Side-chain swaps in a minibinder against a CENP-V/GFA domain protein

The target is a CENP-V/GFA domain-containing protein from Phyllobacteriaceae: MSAHRGGCHCGNIHLTFETGIVPSEMEIRACQCAFCVRHGSRAAADPQGRLIVAVEDEARLHRYRFGLRTADYLICRDCGVYAAAVTTDGEPRAIVIVNALDDRPRFNREPVPMDYDAENKEGRIARRQARWMPVEIRSGLSG

The starting binder is: GPFNRERVREEVLSAISGMNREQVEAYIDALYNILNALLDAKRPGDEEIKNAIKAAFRAIKVAYDYLEEQFR

Here is the predicted structure of the unmutated complex.
Amino acid sequence: MSAHRGGCHCGNIHLTFETGIVPSEMEIRACQCAFCVRHGSRAAADPQGRLIVAVEDEARLHRYRFGLRTADYLICRDCGVYAAAVTTDGEPRAIVIVNALDDRPRFNREPVPMDYDAENKEGRIARRQARWMPVEIRSGLSG
Amino acid sequence: GPFNRERVREEVLSAISGMNREQVEAYIDALYNILNALLDAKRPGDEEIKNAIKAAFRAIKVAYDYLEEQFR
């Protein structure tokens, strides 16, 4: 089990991605929806790992929702980095945006294009509960 | 003690000056472990933990800025 650090550029969001999967063997997913394509985002998750999201000030964290509104897309309000997405239903599960990891060049598998347009809400929730990872979001200054 | 942004900066730079990239990266990794432990232990009204959290966030940012400046 290794820990991979990262976050947004200004320091408001810090990521710790814990996984036993070697970075060069990590499946990289490139969702093809209009939001993800605009970011050029590459996502990863290990259902046997976990993500810790440490936020200095929640007022500077944007939780963006769209479409079926089944996930919060975590974006820094100050520097604009999209760092992770977290489910809004059931037990919290997350993906990490590999672009935001410090050792992102080690995550070098060819991204697999993912098209989820055919999913209904229930199917999307079920897939994420199975394929996304446990997550903890901790805030420093929210009070 | 009370959080002081400039004191934290001075302490971090003093600790990491002269380190190579790998050593500074290890220093940052240790700061993440401290930050995550402090956030896990945080309780309402614990001013000492709150100040330590502020210091840890500041220290991490100072160290990242040093990496970017020093090893471009």

Every structure here, and every gain, loss or lack of change in binding, is computed rather than measured.

1. We begin with p.Phe57Leu + p.Tyr64Asn, both in the binder's third helix. Phe57 lies against the target's His14, Ala54, Val55 and Glu56, while Tyr64 rests on target Asp102 and hydrogen-bonds to it. This variant is predicted to leave the binder far less able to bind. No reliable docked arrangement emerges. Losing both rings probably removes much of this helix's contact surface, but we cannot divide the blame. The starting sequence remains the working design.

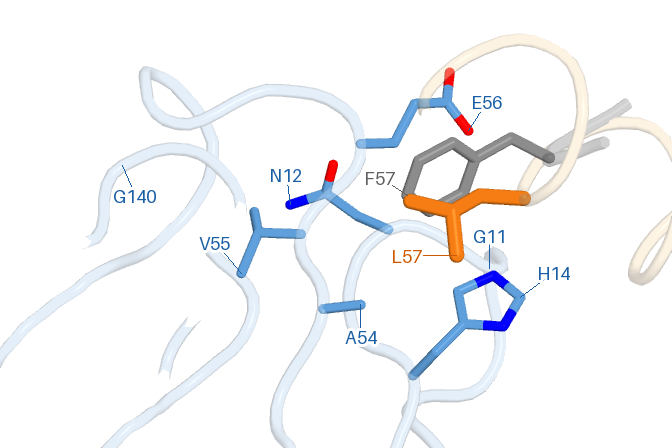
The p.Phe57Leu swap near target His14, Ala54, Val55 and Glu56, with the old side chain gray, the new one orange and target residues blue. In every panel, a dashed line is a polar contact in that particular model; the text follows the consensus of the predictions, so the two can differ.

2. Next is p.Tyr32Gln + p.Tyr64Gln. Tyr32, in the second helix, leans on target Arg5 and His14 and hydrogen-bonds to His14 and the Gly6 backbone; Tyr64 meets target Asp102. Following these swaps, predicted binding is reduced, and the binder's placement becomes uncertain. Glutamine can hydrogen-bond but has no flat aromatic face, which may matter at either site. Neither swap is kept.

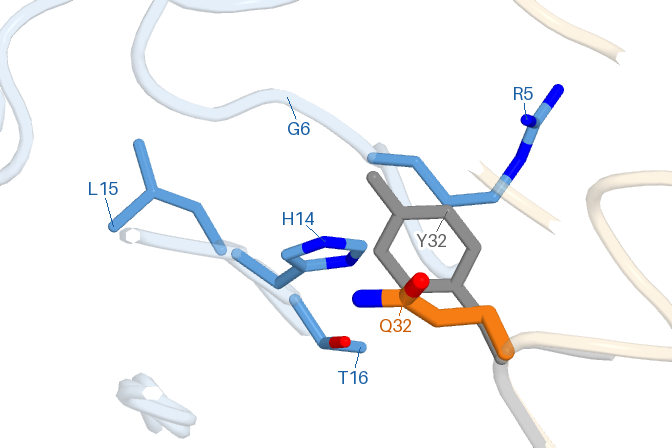
The p.Tyr32Gln swap beside target Arg5, Gly6 and His14.

3. Now p.Tyr64Asn is made alone, replacing the ring that contacts target Asp102. Here, modelled binding gets worse. Asn64 only grazes the aspartate, and the binder also loses the contact of Leu39 with target Ala54 and the hydrogen bond from Lys42 to the target's Gly140 backbone. Asparagine is probably too short for this gap. The drop is smaller than in the first variant, suggesting that the leucine at 57 added to that loss. Tyr64 stays.

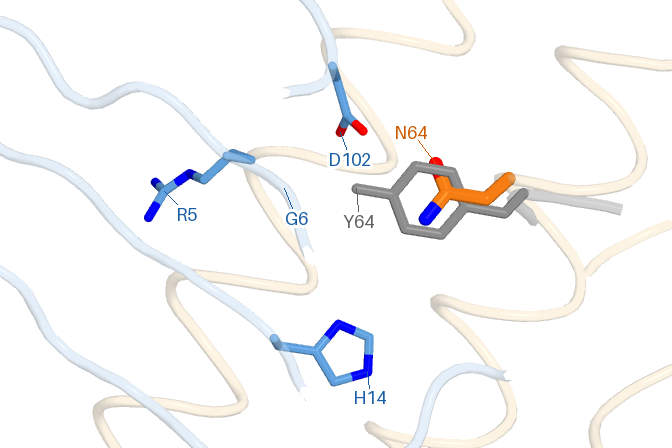
The p.Tyr64Asn swap with target His14 and Asp102.

4. The swap p.Phe57Lys puts a flexible, charged chain in place of the ring covering target His14 and Ala54 through Glu56. With it applied, binding is expected to be much reduced. The complex has no dependable pose. One might hope for a salt bridge to Glu56, but the patch seems to need a broad nonpolar face more than a countercharge. Phe57 is retained.

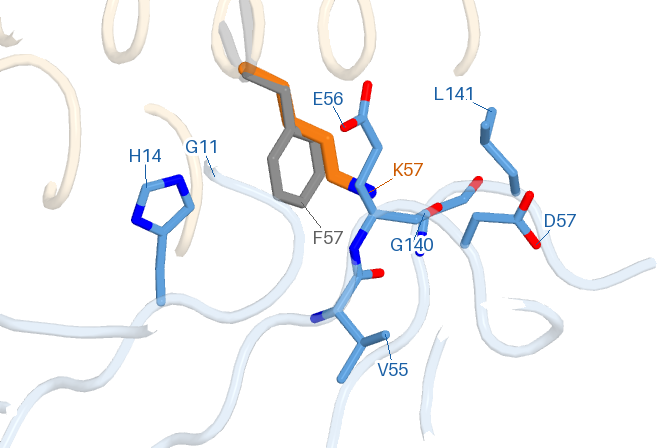
The p.Phe57Lys variant laid onto the earlier design's pose, near target His14, Val55 and Glu56.

5. Farther along the third helix, p.Glu68Leu replaces a glutamate that just brushes target His9. Relative to the working design, this variant is predicted to bind worse. Leu68 finds no lasting partner. Binder Lys50 picks up target Leu141, but Tyr32, Asn33 and Asn36 lose their hydrogen bonds to the target's Gly6 backbone, Arg5 and Thr16, respectively. The local contacts do not explain these distant changes, and we keep the glutamate.

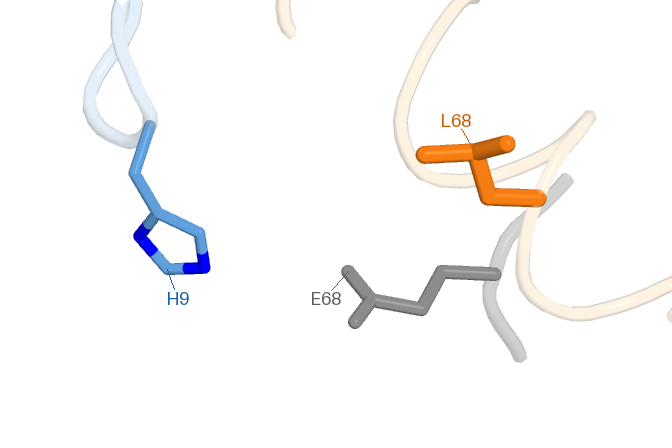
The p.Glu68Leu swap beside target His9.

6. In p.Leu35Tyr + p.Phe57Ile, the second helix's Leu35 is only lightly in contact with target His14 and Ala54, which Phe57 also covers. The pair is expected to leave the binder far less able to bind. No convincing complex forms in the model. Tyrosine may crowd the shared patch, or the branched isoleucine may cover it poorly; either could account for the result. Both are discarded.

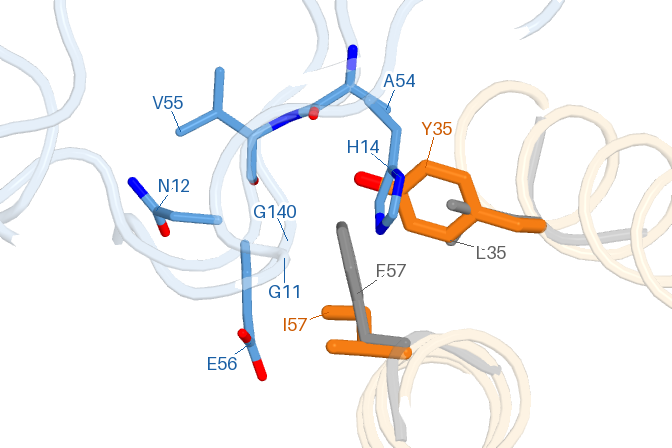
The p.Leu35Tyr + p.Phe57Ile variant laid onto the earlier design's pose, near target His14, Ala54, Val55 and Glu56.

7. With p.Leu39Ala we trim a second-helix side chain that sits against target Ala54 and Arg138. After this swap, computed binding is sharply reduced, and the binder has no well-defined position on the target. A methyl group presumably cannot fill the space between the alanine and the arginine's aliphatic stem, so bulk here looks important. The working design is unchanged.

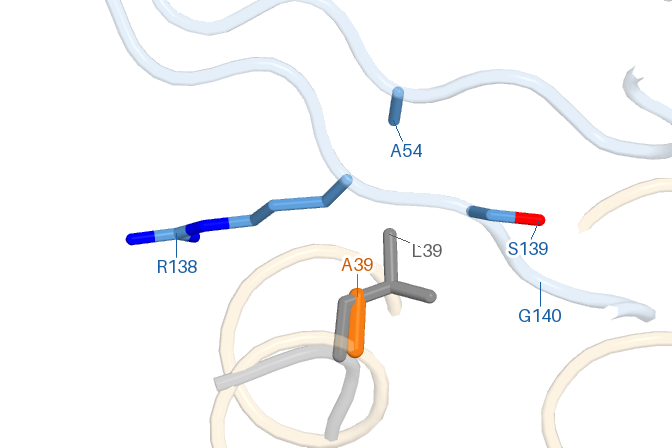
The p.Leu39Ala swap among target Ala54, Arg138, Ser139 and Gly140.

8. The swap p.Tyr64Lys returns to the tyrosine that rests on and hydrogen-bonds to target Asp102. This time, predicted binding gets better. Lys64 forms a salt bridge with the aspartate, and an unfavorable approach between binder Asp40 and target Glu136 disappears. Lysine has the reach that asparagine lacked and adds a complementary charge, which likely outweighs the loss of the ring. This variant becomes the working design.

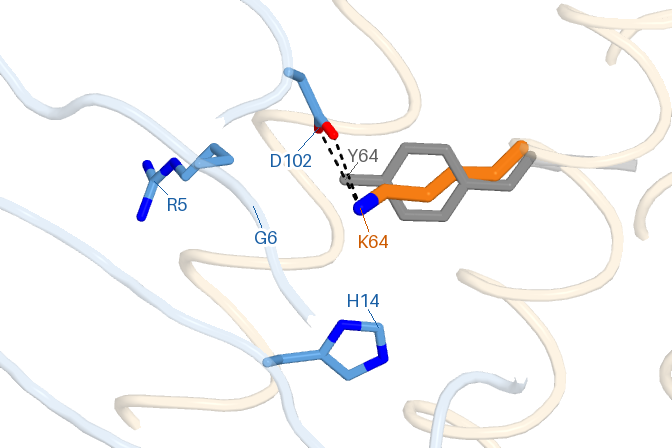
The p.Tyr64Lys swap with target His14 and Asp102.

9. On that background comes p.Ile60Val + p.Lys64Met. Ile60, in the third helix, touches target His14, and Lys64 pairs with target Asp102. With both swaps applied, modelled binding is far weaker. The docking is too uncertain to read contacts from. Methionine keeps the length but not the charge, while valine shortens the side chain facing the histidine, so either may contribute. Neither goes forward.

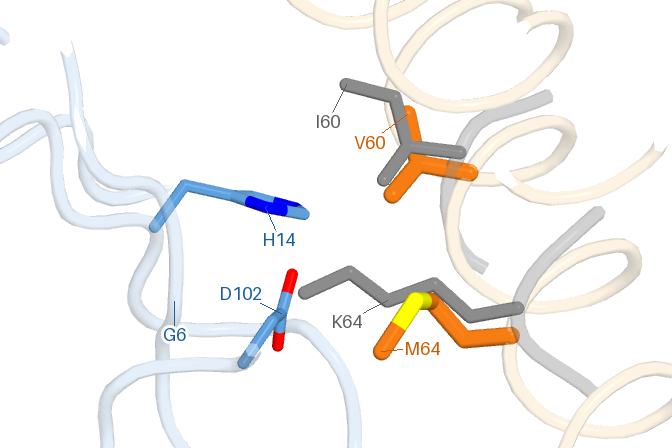
The p.Ile60Val + p.Lys64Met swaps with target Gly6, His14 and Asp102.

10. The swap p.Lys64Arg changes the basic group in the salt bridge to target Asp102. Compared with the working design, the arginine variant is expected to bind worse. The bridge survives, but binder Tyr32 loses its hydrogen bond to target His14, and Asn36 and Leu39 come away from target Ile52 and Ala54. Perhaps the larger guanidinium group can be accommodated only by shifting the binder. Charge alone seems insufficient, and Lys64 stays.

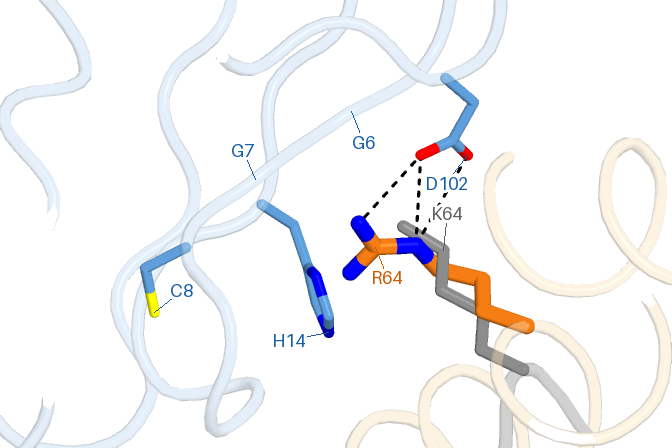
The p.Lys64Arg swap near target Gly6, Cys8, His14 and Asp102.

11. In the second helix, p.Asn36Tyr replaces a residue that hydrogen-bonds to target Thr16, touches Ile52 and makes a backbone hydrogen bond with Arg138. The variant is predicted to be about as able to bind as the working design. Tyr36 keeps the Thr16 bond and lies against both Thr16 and Ile52. The backbone bond with Arg138 passes to binder Leu39, which loses target Ala54, and binder Lys50 gains target Leu141. These exchanges apparently cancel, so Asn36 remains.

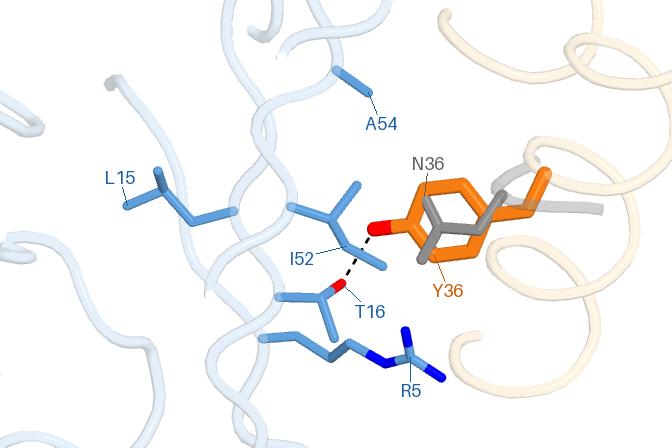
The p.Asn36Tyr swap beside target Thr16, Ile52 and Ala54.

12. Then p.Leu39Phe sets a ring where leucine meets target Ala54 and Arg138. Following this swap, modelled binding is enhanced. Phe39 holds both contacts and extends to Ser139 and Gly140 in the target's C-terminal loop, although binder Lys54 lets go of target Leu141. The wider face probably covers this surface more fully, consistent with the large cost of alanine. Phe39 joins Lys64 in the working design.

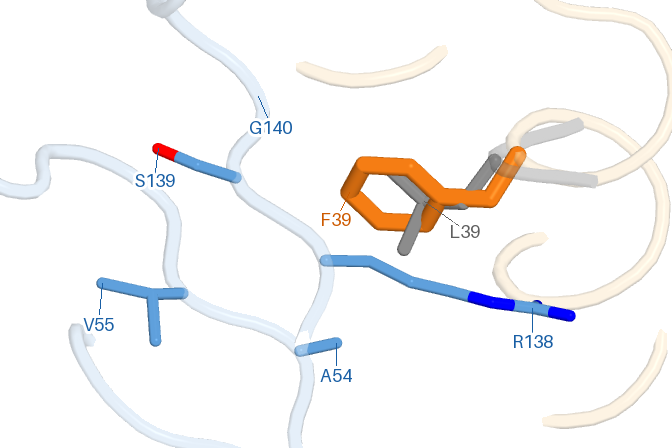
The p.Leu39Phe swap among target Ala54, Arg138, Ser139 and Gly140.

13. The pair p.Asn33Ala + p.Phe39Arg alters the second helix, where Asn33 hydrogen-bonds to target Arg5 and Phe39 spans target Ala54 and Arg138 through Gly140. For this pair, predicted binding gets much worse, with no trustworthy pose. Alanine cannot make the side-chain hydrogen bond, and the new arginine would bring positive charge close to target Arg138. Both are plausible causes, and both swaps are dropped.

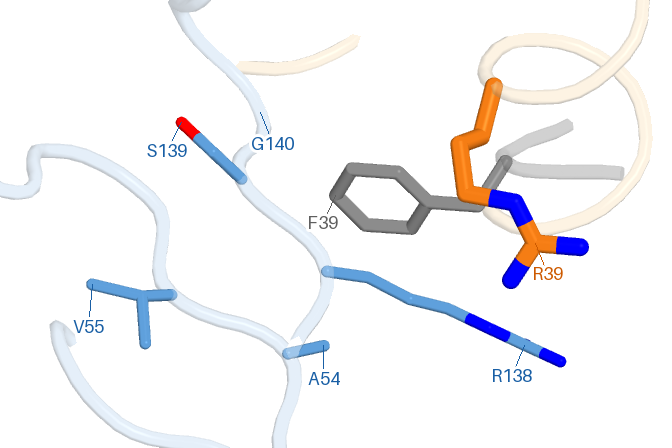
The p.Phe39Arg swap near target Ala54, Arg138, Ser139 and Gly140.

14. The swap p.Asn51Gln lengthens a third-helix amide that has no persistent contact with the target. With it in place, computed binding is maintained at about the same level. Gln51 finds no partner either, as one would expect for a conservative change outside the contact surface. We stay with Asn51.

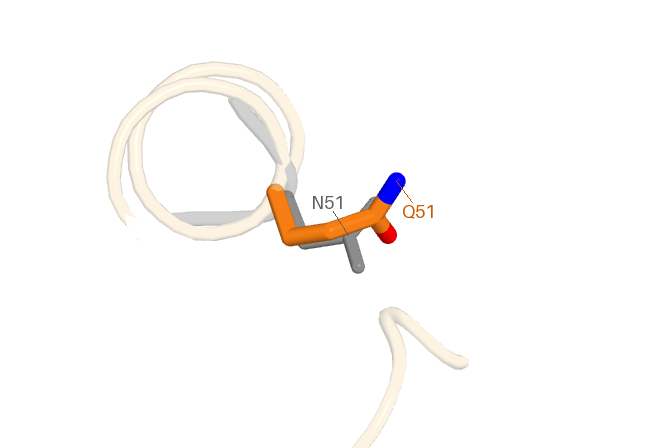
The p.Asn51Gln swap, with no target residue close enough to be drawn.

15. In p.Phe39Tyr + p.Pro44Glu, a hydroxyl is added to the ring lying on target Ala54 and Arg138 through Gly140, and a loop proline that skims target Gly143 is replaced. Relative to the working design, this variant is predicted to bind better. Tyr39 gives up Ala54 and Gly140, stays against Arg138 and Ser139, and hydrogen-bonds to the Ser139 backbone. Glu44 makes no stable contact. Binder Ile53 and Lys54 settle against target Leu141, and Lys50 takes over from Lys42 in bonding to the target's Ser142 backbone. The tyrosine's new bond is an attractive explanation, but removing the proline could also help by letting the binder's loop adjust. Both swaps are carried forward.

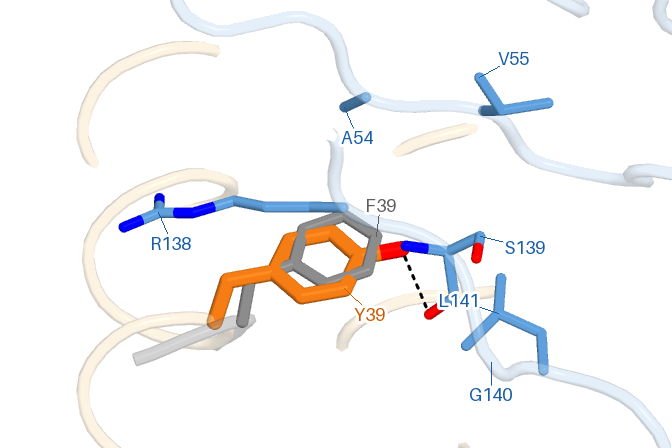
The p.Phe39Tyr swap beside target Arg138, Ser139, Gly140 and Leu141.

16. Next, p.Tyr39Gln + p.Lys50Leu changes Tyr39, which engages target Arg138 and Ser139, and the third helix's Lys50, which touches target Leu141 and bonds to the Ser142 backbone. The variant is expected to be far less able to bind. Gln39 retains only Arg138, and Leu50 scarcely reaches Gly140 and Leu141. Binder Ile53 and Phe57 lose target Leu141, Leu35 loses target His14, and Asp40 again nears the like-charged target Glu136. New contacts from binder Lys42 to the target's Ser139 backbone and from Ile53 to Gly140 seem not to compensate. The hold on the target's tail appears to loosen, through either swap or both, and neither is kept.

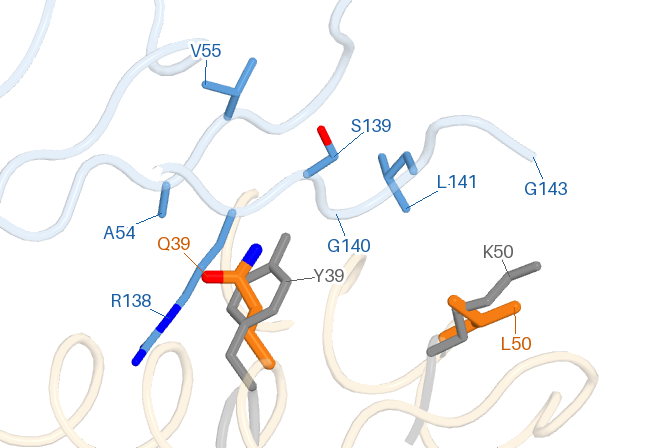
The p.Tyr39Gln + p.Lys50Leu swaps along target Arg138 through Leu141 and Gly143.

17. The swap p.Ile60Val, now by itself, takes a methyl group from the side chain resting on target His14. Following it, computed binding is greatly reduced. Val60 still touches the histidine, so the contacts do not explain the size of the loss. The extra carbon may tighten the fit or support the binder's own helix packing. Valine could therefore have contributed to the ninth variant's decline as well. Ile60 stays.

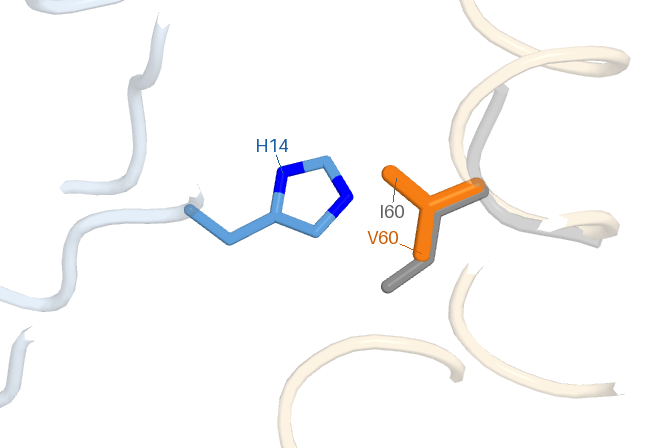
The p.Ile60Val swap beside target His14.

The best design overall is the fifteenth variant, which differs from the start by p.Leu39Tyr + p.Pro44Glu + p.Tyr64Lys. It is predicted to bind far better than the starting binder, with a confidently modelled interface: GPFNRERVREEVLSAISGMNREQVEAYIDALYNILNALYDAKREGDEEIKNAIKAAFRAIKVAKDYLEEQFR

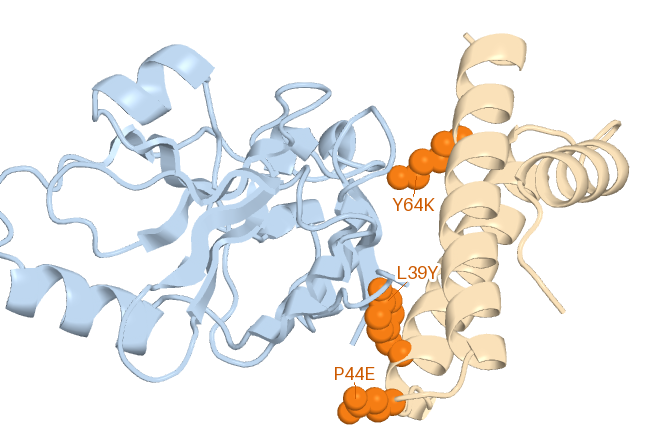
The whole final complex, with the target pale blue, the binder pale orange and side chains that differ from the start as orange spheres.

The predictions favor a binder that surrounds target His14 with aromatic and aliphatic side chains: Tyr32, Leu35, Phe57 and Ile60. Keep the ring at 57, which also covers target Ala54 through Glu56 and Leu141, and keep isoleucine at 60. Lysine at 57 and valine at 60 each carry a large predicted cost. Tyr32 and Leu35 were changed only alongside other residues, so their individual importance is less certain.

At binder position 39, the models prefer an aromatic ring against target Arg138 and Ser139. Phenylalanine improves on leucine, and tyrosine, tested together with Glu44, adds a hydrogen bond to the target backbone. Avoid alanine, and be wary of arginine and glutamine, which fared badly in paired swaps. Nearby, binder Lys50, Ile53 and Lys54 hold target Leu141, with Lys50 also bonding to the Ser142 backbone.

Around these patches, the modelled interface relies on complementary polar groups. Target Asp102 is best served by lysine at 64, rather than a short amide or the bulkier arginine. Binder Asp29 and Asp40 pair with target Arg5 and Arg138, Asn33 and Asn36 hydrogen-bond to target Arg5 and Thr16, and Lys61 meets target Cys10 and the His9 backbone. Tyrosine at 36 and glutamine at 51 are tolerated without predicted gain, whereas leucine at 68 is disfavored even though that position lies at the very edge of the interface.